# Minibinder edits against a gamma-glutamylcyclotransferase family protein

The target was the gamma-glutamylcyclotransferase family protein of *Caldimonas thermodepolymerans*.

Target sequence: MPFGTAGPSRGTGTPARAWCRPGCGATIGPPFERRRGARRKHARHPMSTLVFVYGTLKQGFPNFHRNPGRRIGGVYRTRQRLPLYVAGLPDEACAPWLVHQPGQGFQVPGELYEMPDEAMPGLDAFEEAGLPWGYERLRIEVEAVDDPSEVVTAWAYLKRPQQLSACPTLQGPFEAYTPALAAGYWLQGATP

Starting minibinder: MSEEEKEREERRKKLKKYKKVFIKFYDLAKSFISPDDKLFKRLDKYLDELESDDDFVDKLSPKDLRQLYKEFFALAMKKEEQ

Here is the predicted structure of the unmutated complex.
């Protein structure tokens, strides 16, 4: 039911160097006159979570309206090869399944978003994270397409390999979840 | 084409998609579920309605279909882990 997304926007990626985006830092006490540590002030905002989307949550894709994040940089891709399928389920058509089988498939392009931490439970619920039929939220490495030395660790919603045998229809693997692959997407029982 | 004809065509396309995916789902279920299981009998009932009623897609209970899918998937995942 829930899905991740990838959407080609032809932005140039900005190198990101952090394990987290700048908003995850913590303030630790009164300032001494010292070096102005990068840890300060970045923690003034609520903690945020980096999420890589490769499927329907991408900008311009069917579920983007459910994506509460702020886009970071340009196009990213999975650092490891992962197989991306398009699944047909009794209640959903053209669902993108990125499967956690490193070394198979392709480096799948997508988009990186900074999600407010308070939005993550809703996103997890939409992706049905942790349920047998849902996605699993995993930390993966992604790299900027325009600068592969820019590697970021981000959360992404993947299927487990064991789920493949329970899927009625699979097509792929594909290099990307394109607008053409998403054209017939629908989800029964979803409100708009 | 009239609005009524467009709506009817969209329902037919949706019904064809449901039938195709549901038949494959039913065939997979034979690998995991006893034919005497209540879950399998519920799948049989849905298949019968899909075959006998061209307007069945408009009568689908999305809640029941999702429940069947979830029950099957949970069963399949337990077998894959064994």
């Amino acid at each position: 039911m829930p899905f991740g997304t990838a959407g080609p926007s032809r932005g140039t990626g900005t190198p990101a160097r952090a394990w987290c985006r700048p908003g995850c830092g913590a303030t630790i006490g009164p300032p001494f006159e010292r070096r102005r540590g990068a840890r300060r002030k970045h923690a003034r905002h609520p903690m945020s979570t980096l999420v890589f989307v490769y499927g329907t949550l991408k900008q311009g894709f069917p579920n983007f309206h459910r994506n509460p994040g702020r886009r970071i940089g340009g196009v990213y891709r999975t650092r490891q090869r992962l197989p991306l399928y398009v699944a047909g389920l009794p209640d959903e058509a053209c669902a993108p399944w990125l499967v956690h089988q490193p070394g198979q498939g392709f480096q799948v392009p997508g988009e990186l978003y900074e999600m407010p931490d308070e939005a993550m439970p809703g996103l997890d619920a939409f992706e049905e994270a942790g349920l047998p039929w849902g996605y699993e939220r995993l930390r993966i490495e992604v790299e900027a397409v325009d600068d592969p030395s820019e590697v970021v660790t981000a959360w992404a919603y993947l299927k487990r390999p064991q789920q493949l045998s329970a899927c009625p229809t699979l097509q792929g693997p594909f290099e990307a979840y394109t607008p053409a692959l998403a054209a017939g997407y629908w989800l029964q029982g979803a409100t708009p | 084409m009239s609005e009524e004809e467009k709506e009817r065509e969209e329902r037919r396309k949706k019904l064809k998609k449901y039938k195709k995916v549901f038949i494959k789902f039913y065939d997979l279920a034979k690998s995991f579920i006893s034919p005497d299981d209540k879950l399998f009998k519920r799948l049989d009932k849905y298949l019968d309605e899909l075959e006998s009623d061209d307007d069945f897609v408009d009568k689908l209970s999305p809640k029941d279909l999702r429940q069947l899918y979830k029950e099957f998937f949970a069963l399949a995942m337990k077998k894959e882990e064994q």

All structures, and every verdict on whether an edit helped or hurt binding, were computed rather than measured.

## The acidic patch and neighbouring prolines

The first variant changed the binder's Arg66 to Gly and Met77 to Leu, and predicted binding was much weaker. In helix 3, Arg66 had formed salt bridges with target Asp91 and Glu128, while Met77 lay against target Pro132, Gln162 and Gln163. The variant could not be placed reliably. Glycine removed the charge and may have loosened the helix, and the starting design remained the baseline.

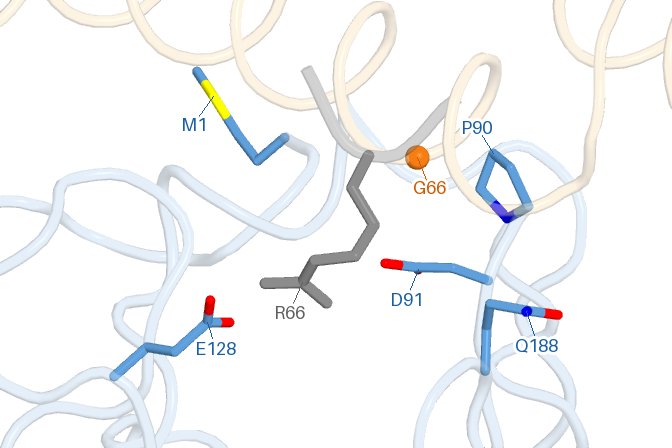
Binder Arg66 to Gly, with the old side chain gray, the new residue orange and target residues, including Asp91 and Glu128, blue. Each close-up shows one of several predicted models, with close polar atoms joined by dashes; a bond that most other predictions lack is treated as absent in the text.

Lys24 to Glu with Lys38 to Pro came out behind in the prediction. Binder position 24 touched target Thr169 with either charge, and position 38 had no lasting target contact. The contacts offered little explanation, though proline may have strained helix 2.

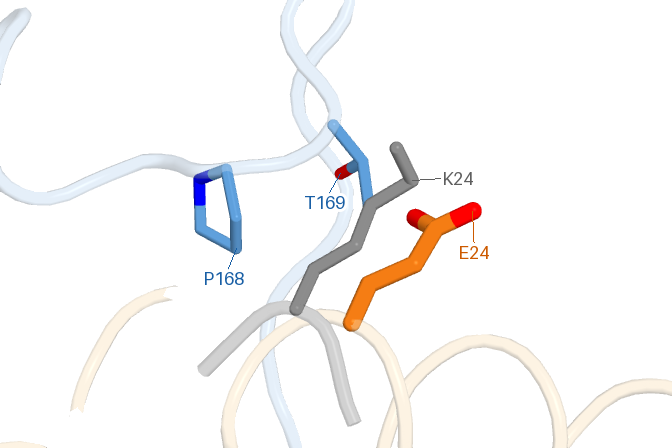
Binder Lys24 to Glu beside target Pro168 and Thr169.

With Val21 to His, Pro62 to His and Lys70 to Met, the modelled interaction got far weaker. Binder Val21 had nestled against target Gly88, Leu89, Pro90 and Pro168, Pro62 had met target Gln188, and Lys70 had paired with target Glu128. No dependable arrangement emerged, perhaps because a polar ring entered a hydrophobic site just as a salt bridge disappeared.

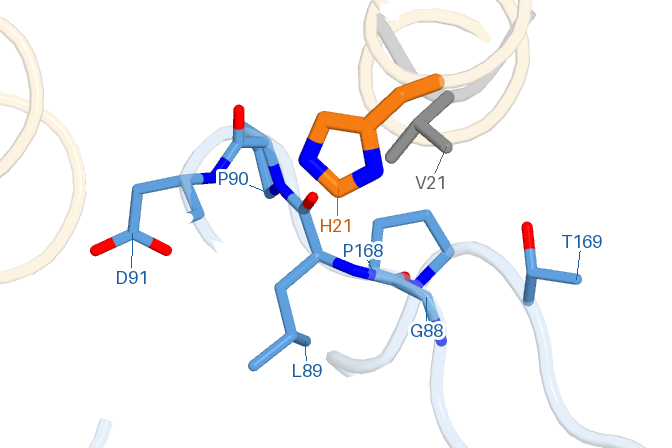
Binder Val21 to His, overlaid on the earlier pose, near target Leu89, Pro90 and Pro168.

## The aromatic contacts

Changing Tyr69 to Leu and Phe73 to Ala weakened predicted binding. Binder Phe73 had sat among target Trp97, Pro132, Trp133, Gln163 and Ala166, whereas alanine only grazed Trp133 and Ala166. Leu69 kept target Pro90 but traded Leu89 for Asp91. The smaller side chains probably left this largely hydrophobic surface underfilled.

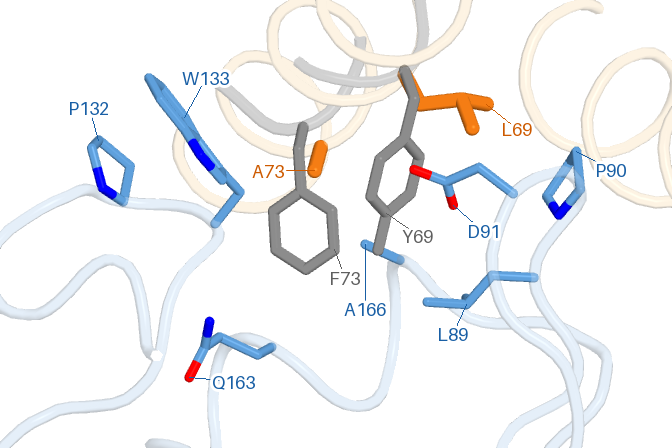
Binder Phe73 to Ala and Tyr69 to Leu, with target Leu89, Pro90, Trp133 and Ala166.

Tyr18 to Met, Lys24 to Glu and Phe25 to Leu, all in helix 1, came out ahead in the prediction and entered the baseline. Met18 stayed on target Trp186 but gave up tyrosine's hydrogen bond to Gln188, which now bonded to the backbone of binder Val57. Binder Lys14 also reached Trp186. Glu24 added target Pro168, and Leu25 preserved the packing on target Pro90 and Pro168. Slimmer side chains may have let the helix settle, though no edit could be credited alone.

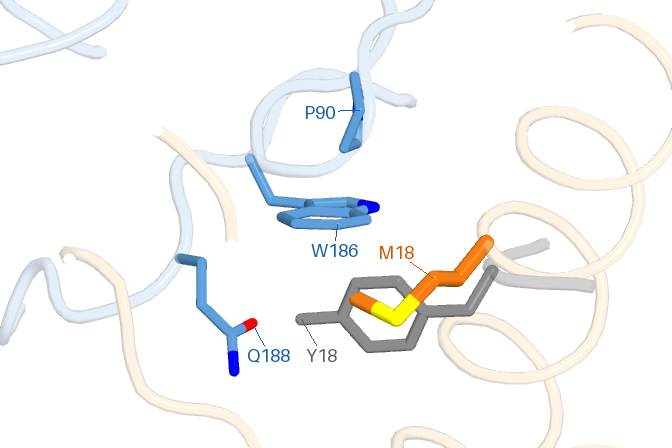
Binder Tyr18 to Met near target Trp186 and Gln188.

Next came Asp48 to Lys, Tyr69 to Trp and Ala76 to His. The modelled interaction got stronger, and all were kept. Trp69 retained target Leu89 and Pro90, left Trp133, and reached Trp97, Ala166 and Cys167, suggesting that the broader ring bridged these hydrophobic patches better. His76 held onto target Ala166 and added a hydrogen bond to the Ser165 backbone. Binder position 48 made no persistent contact either way.

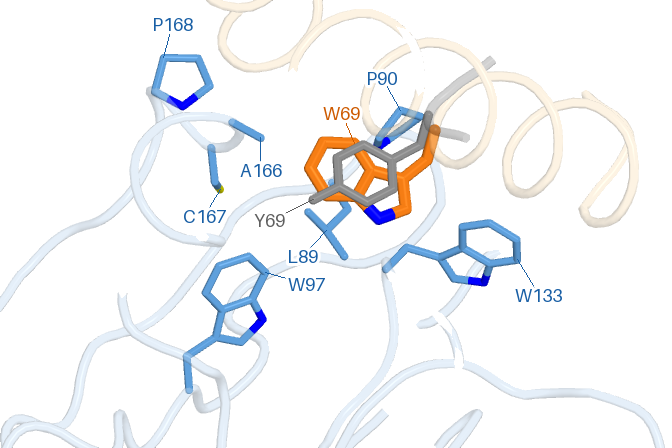
Binder Tyr69 to Trp among target Leu89, Pro90, Trp97, Ala166 and Cys167.

Returning Glu24 to Lys while changing Lys70 to Arg made predicted binding much weaker. Arg70 reproduced lysine's contacts with target Glu128 and Trp133, but binder Arg66 lost its bridge to Glu128, possibly through competition. Lys24 no longer touched target Thr169, and binder Leu28 slipped off target Pro168. Either edit could have been responsible.

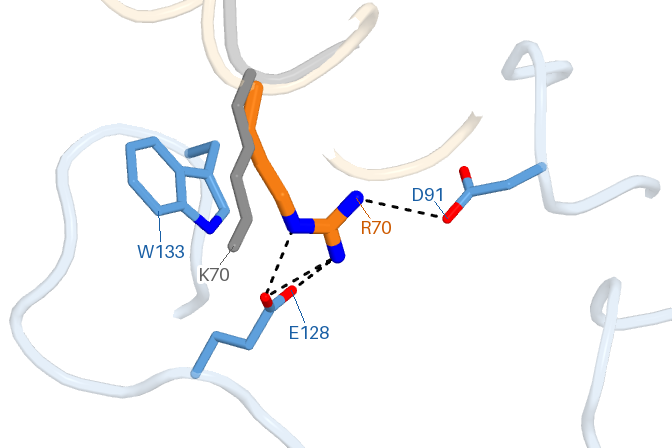
Binder Lys70 to Arg with target Asp91, Glu128 and Trp133.

The variant carrying Arg66 to Pro, Phe73 to Met and His76 to Gln fell far behind in the prediction. Met73 kept the ring's partners, and Gln76 still hydrogen-bonded to target Ser165. Proline, however, erased the salt bridges to target Asp91, Glu92 and Glu128 and probably distorted helix 3. The binder shifted, and its Met18 left target Trp186.

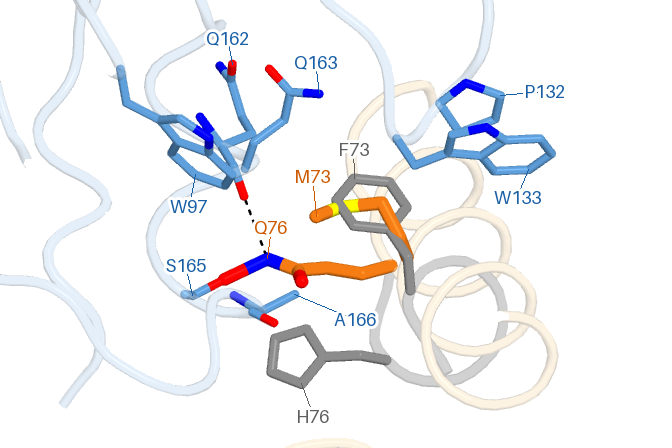
Binder Phe73 to Met and His76 to Gln near target Pro132, Trp133, Ser165 and Ala166.

Leu65 to Ala with Phe73 to Met gave a much weaker modelled interaction. Ala65 kept target Pro90 but lost Asp91 and Gln188, Met73 lost target Pro132, and binder Lys14 let go of target Trp186 and Gln188. A flexible methionine may have been a poor substitute for a flat ring, although the edits were not separated.

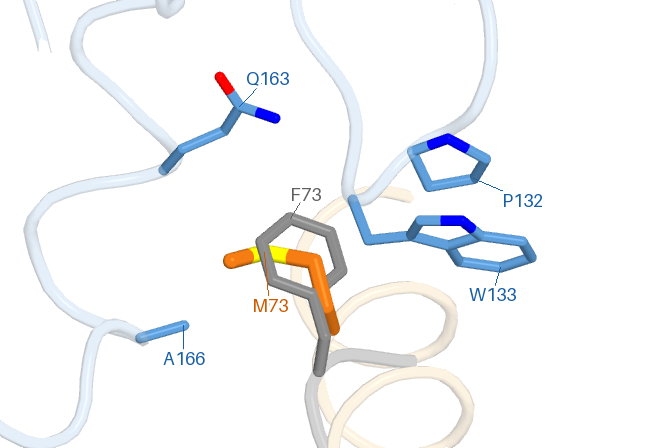
Binder Phe73 to Met against target Pro132, Trp133, Gln163 and Ala166.

## The edges at target Ser165 and Trp186

After Leu28 to Arg, Phe72 to Ser and Glu80 to Ser, predicted binding was far weaker. Arg28 exchanged leucine's packing on target Ala166 and Pro168 for a hydrogen bond to the Ser165 backbone, while binder positions 72 and 80 had made only glancing contacts to begin with. The binder moved, pulling its Met18 off target Trp186. The new polar contact apparently could not offset the lost hydrophobic bulk.

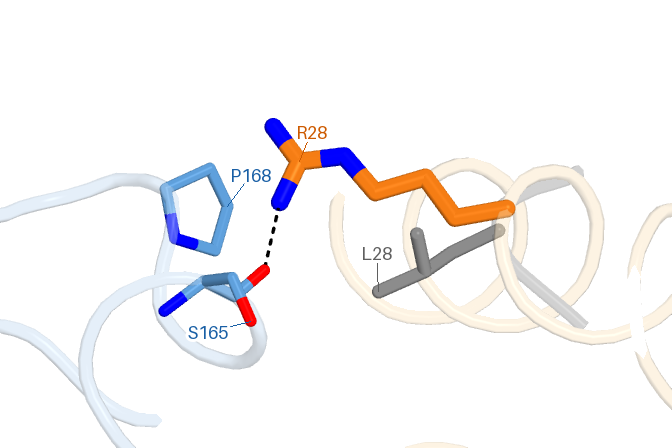
Binder Leu28 to Arg near target Ser165 and Pro168, with the old binder overlaid on the new pose.

Lys17 to Ser and Ala74 to Val strengthened the modelled interaction and were carried forward. Lys17 had hydrogen-bonded to the backbone of target Gly184; serine instead tucked against Trp186. Valine reached target Trp133, where alanine had made no stable contact. Each edit thus added packing on a tryptophan, a plausible source of the gain.

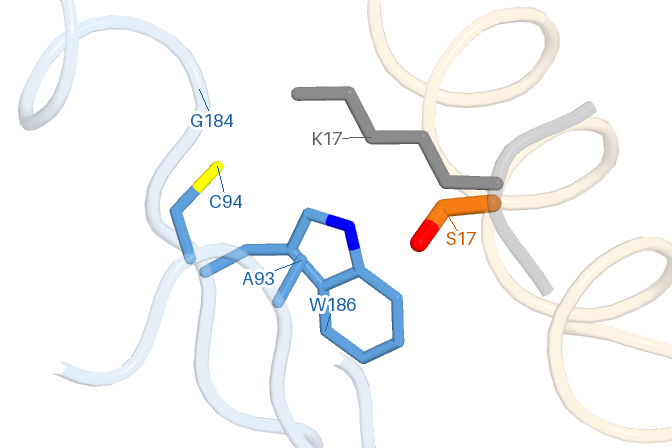
Binder Lys17 to Ser beside target Gly184 and Trp186.

Pairing Pro62 to Tyr with Glu80 to Gln left the variant far behind in the prediction. Tyr62 still met target Gln188, and Gln80 hydrogen-bonded to target Ser165. Yet the binder repositioned, its Leu28 and Leu68 losing target Pro168 and Pro90, respectively. Proline may have mattered for shaping the start of helix 3.

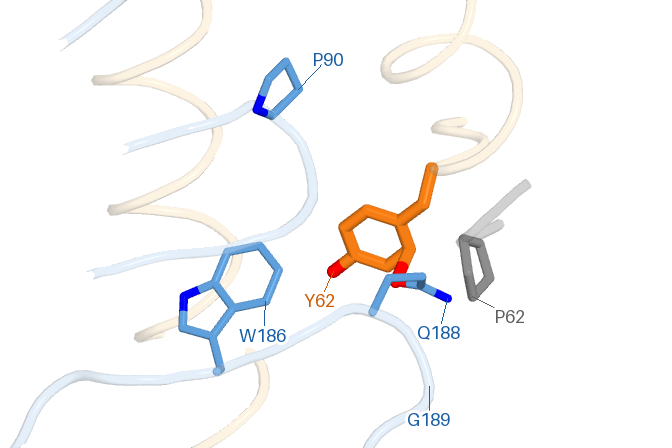
Binder Pro62 to Tyr near target Gln188 and Gly189.

## Around target Pro90 and Gln188

With Val21 to Ile and Leu65 to Ala, predicted binding was stronger, giving a new baseline. Ile21 kept target Gly88 and Leu89, released Pro90 and extended to Ala93 and Trp186. Ala65 still touched target Pro90 and Asp91, and binder Ser17 gained a hydrogen bond to target Trp186. Ala65 had earlier appeared in a losing variant, so its effect may have depended on its neighbours, or Met73 may have caused that loss.

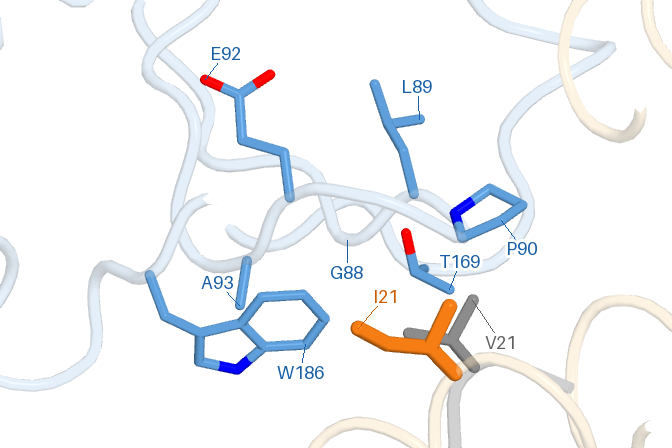
Binder Val21 to Ile among target Gly88, Leu89, Ala93 and Trp186, with the old binder overlaid on the new pose.

Arg66 to Tyr with Leu68 to Met weakened the modelled interaction. Tyr66 reached target Trp19 and Arg21 and hydrogen-bonded to Glu128 and Trp133, but the salt bridges were gone. Binder Met68 and Leu25 both lost touch with target Pro90. Charge pairing and central packing seemed worth more than the new contacts.

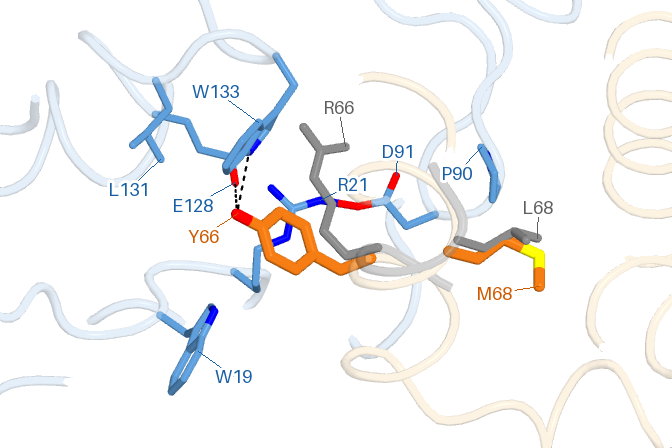
Binder Arg66 to Tyr and Leu68 to Met, with target Trp19, Arg21, Pro90, Asp91, Glu128 and Trp133.

Met18 to Ala and Leu60 to Gln came out far behind in the prediction. Ala18 still touched target Trp186, presumably covering less of it. In the binder's loop, Gln60 merely brushed target Gln188, losing the backbone hydrogen bond Leu60 had made, and binder Lys14 lost its bond to Gln188 too. The leucine may have held that loop in position.

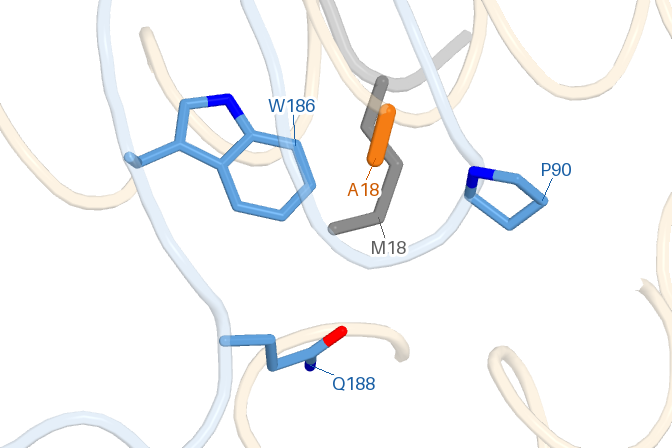
Binder Met18 to Ala near target Pro90, Trp186 and Gln188.

## The interface as a whole

The best design was the variant that introduced Ile21 and Ala65, which also carried Ser17, Met18, Glu24, Leu25, Lys48, Trp69, Val74 and His76. Its predicted binding was far stronger than the starting design's, and its interface was modelled with confidence.

Final sequence: MSEEEKEREERRKKLKSMKKIFIELYDLAKSFISPDDKLFKRLDKYLKELESDDDFVDKLSPKDARQLWKEFFVLHMKKEEQ

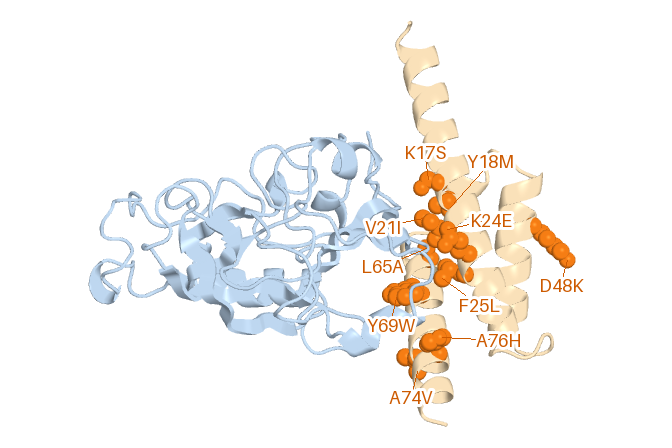
The final complex, with the target pale blue, the binder pale orange and side chains that differ from the start as orange spheres.

Because edits always came in groups, preferences at single positions remained inferences. The predictions favored large aromatics in helix 3: Trp69 spanning target Leu89, Pro90 and Trp97, and Phe73, flanked by Val74, against target Trp133. In helix 1 they favored medium-sized hydrophobic side chains at 18, 21, 25 and 28 and a small polar one at 17, together covering target Trp186, Pro90 and Pro168. Around that core, they favored Arg66 facing target Asp91 and Glu128, a hydrogen-bonding His76 at target Ser165, and a loop offering its backbone to target Gln188.

They disfavored variants that removed the charge at binder position 66, replaced the ring at 73, put polar residues at 21, 28 or 60, exchanged Pro62, or introduced new prolines into helices.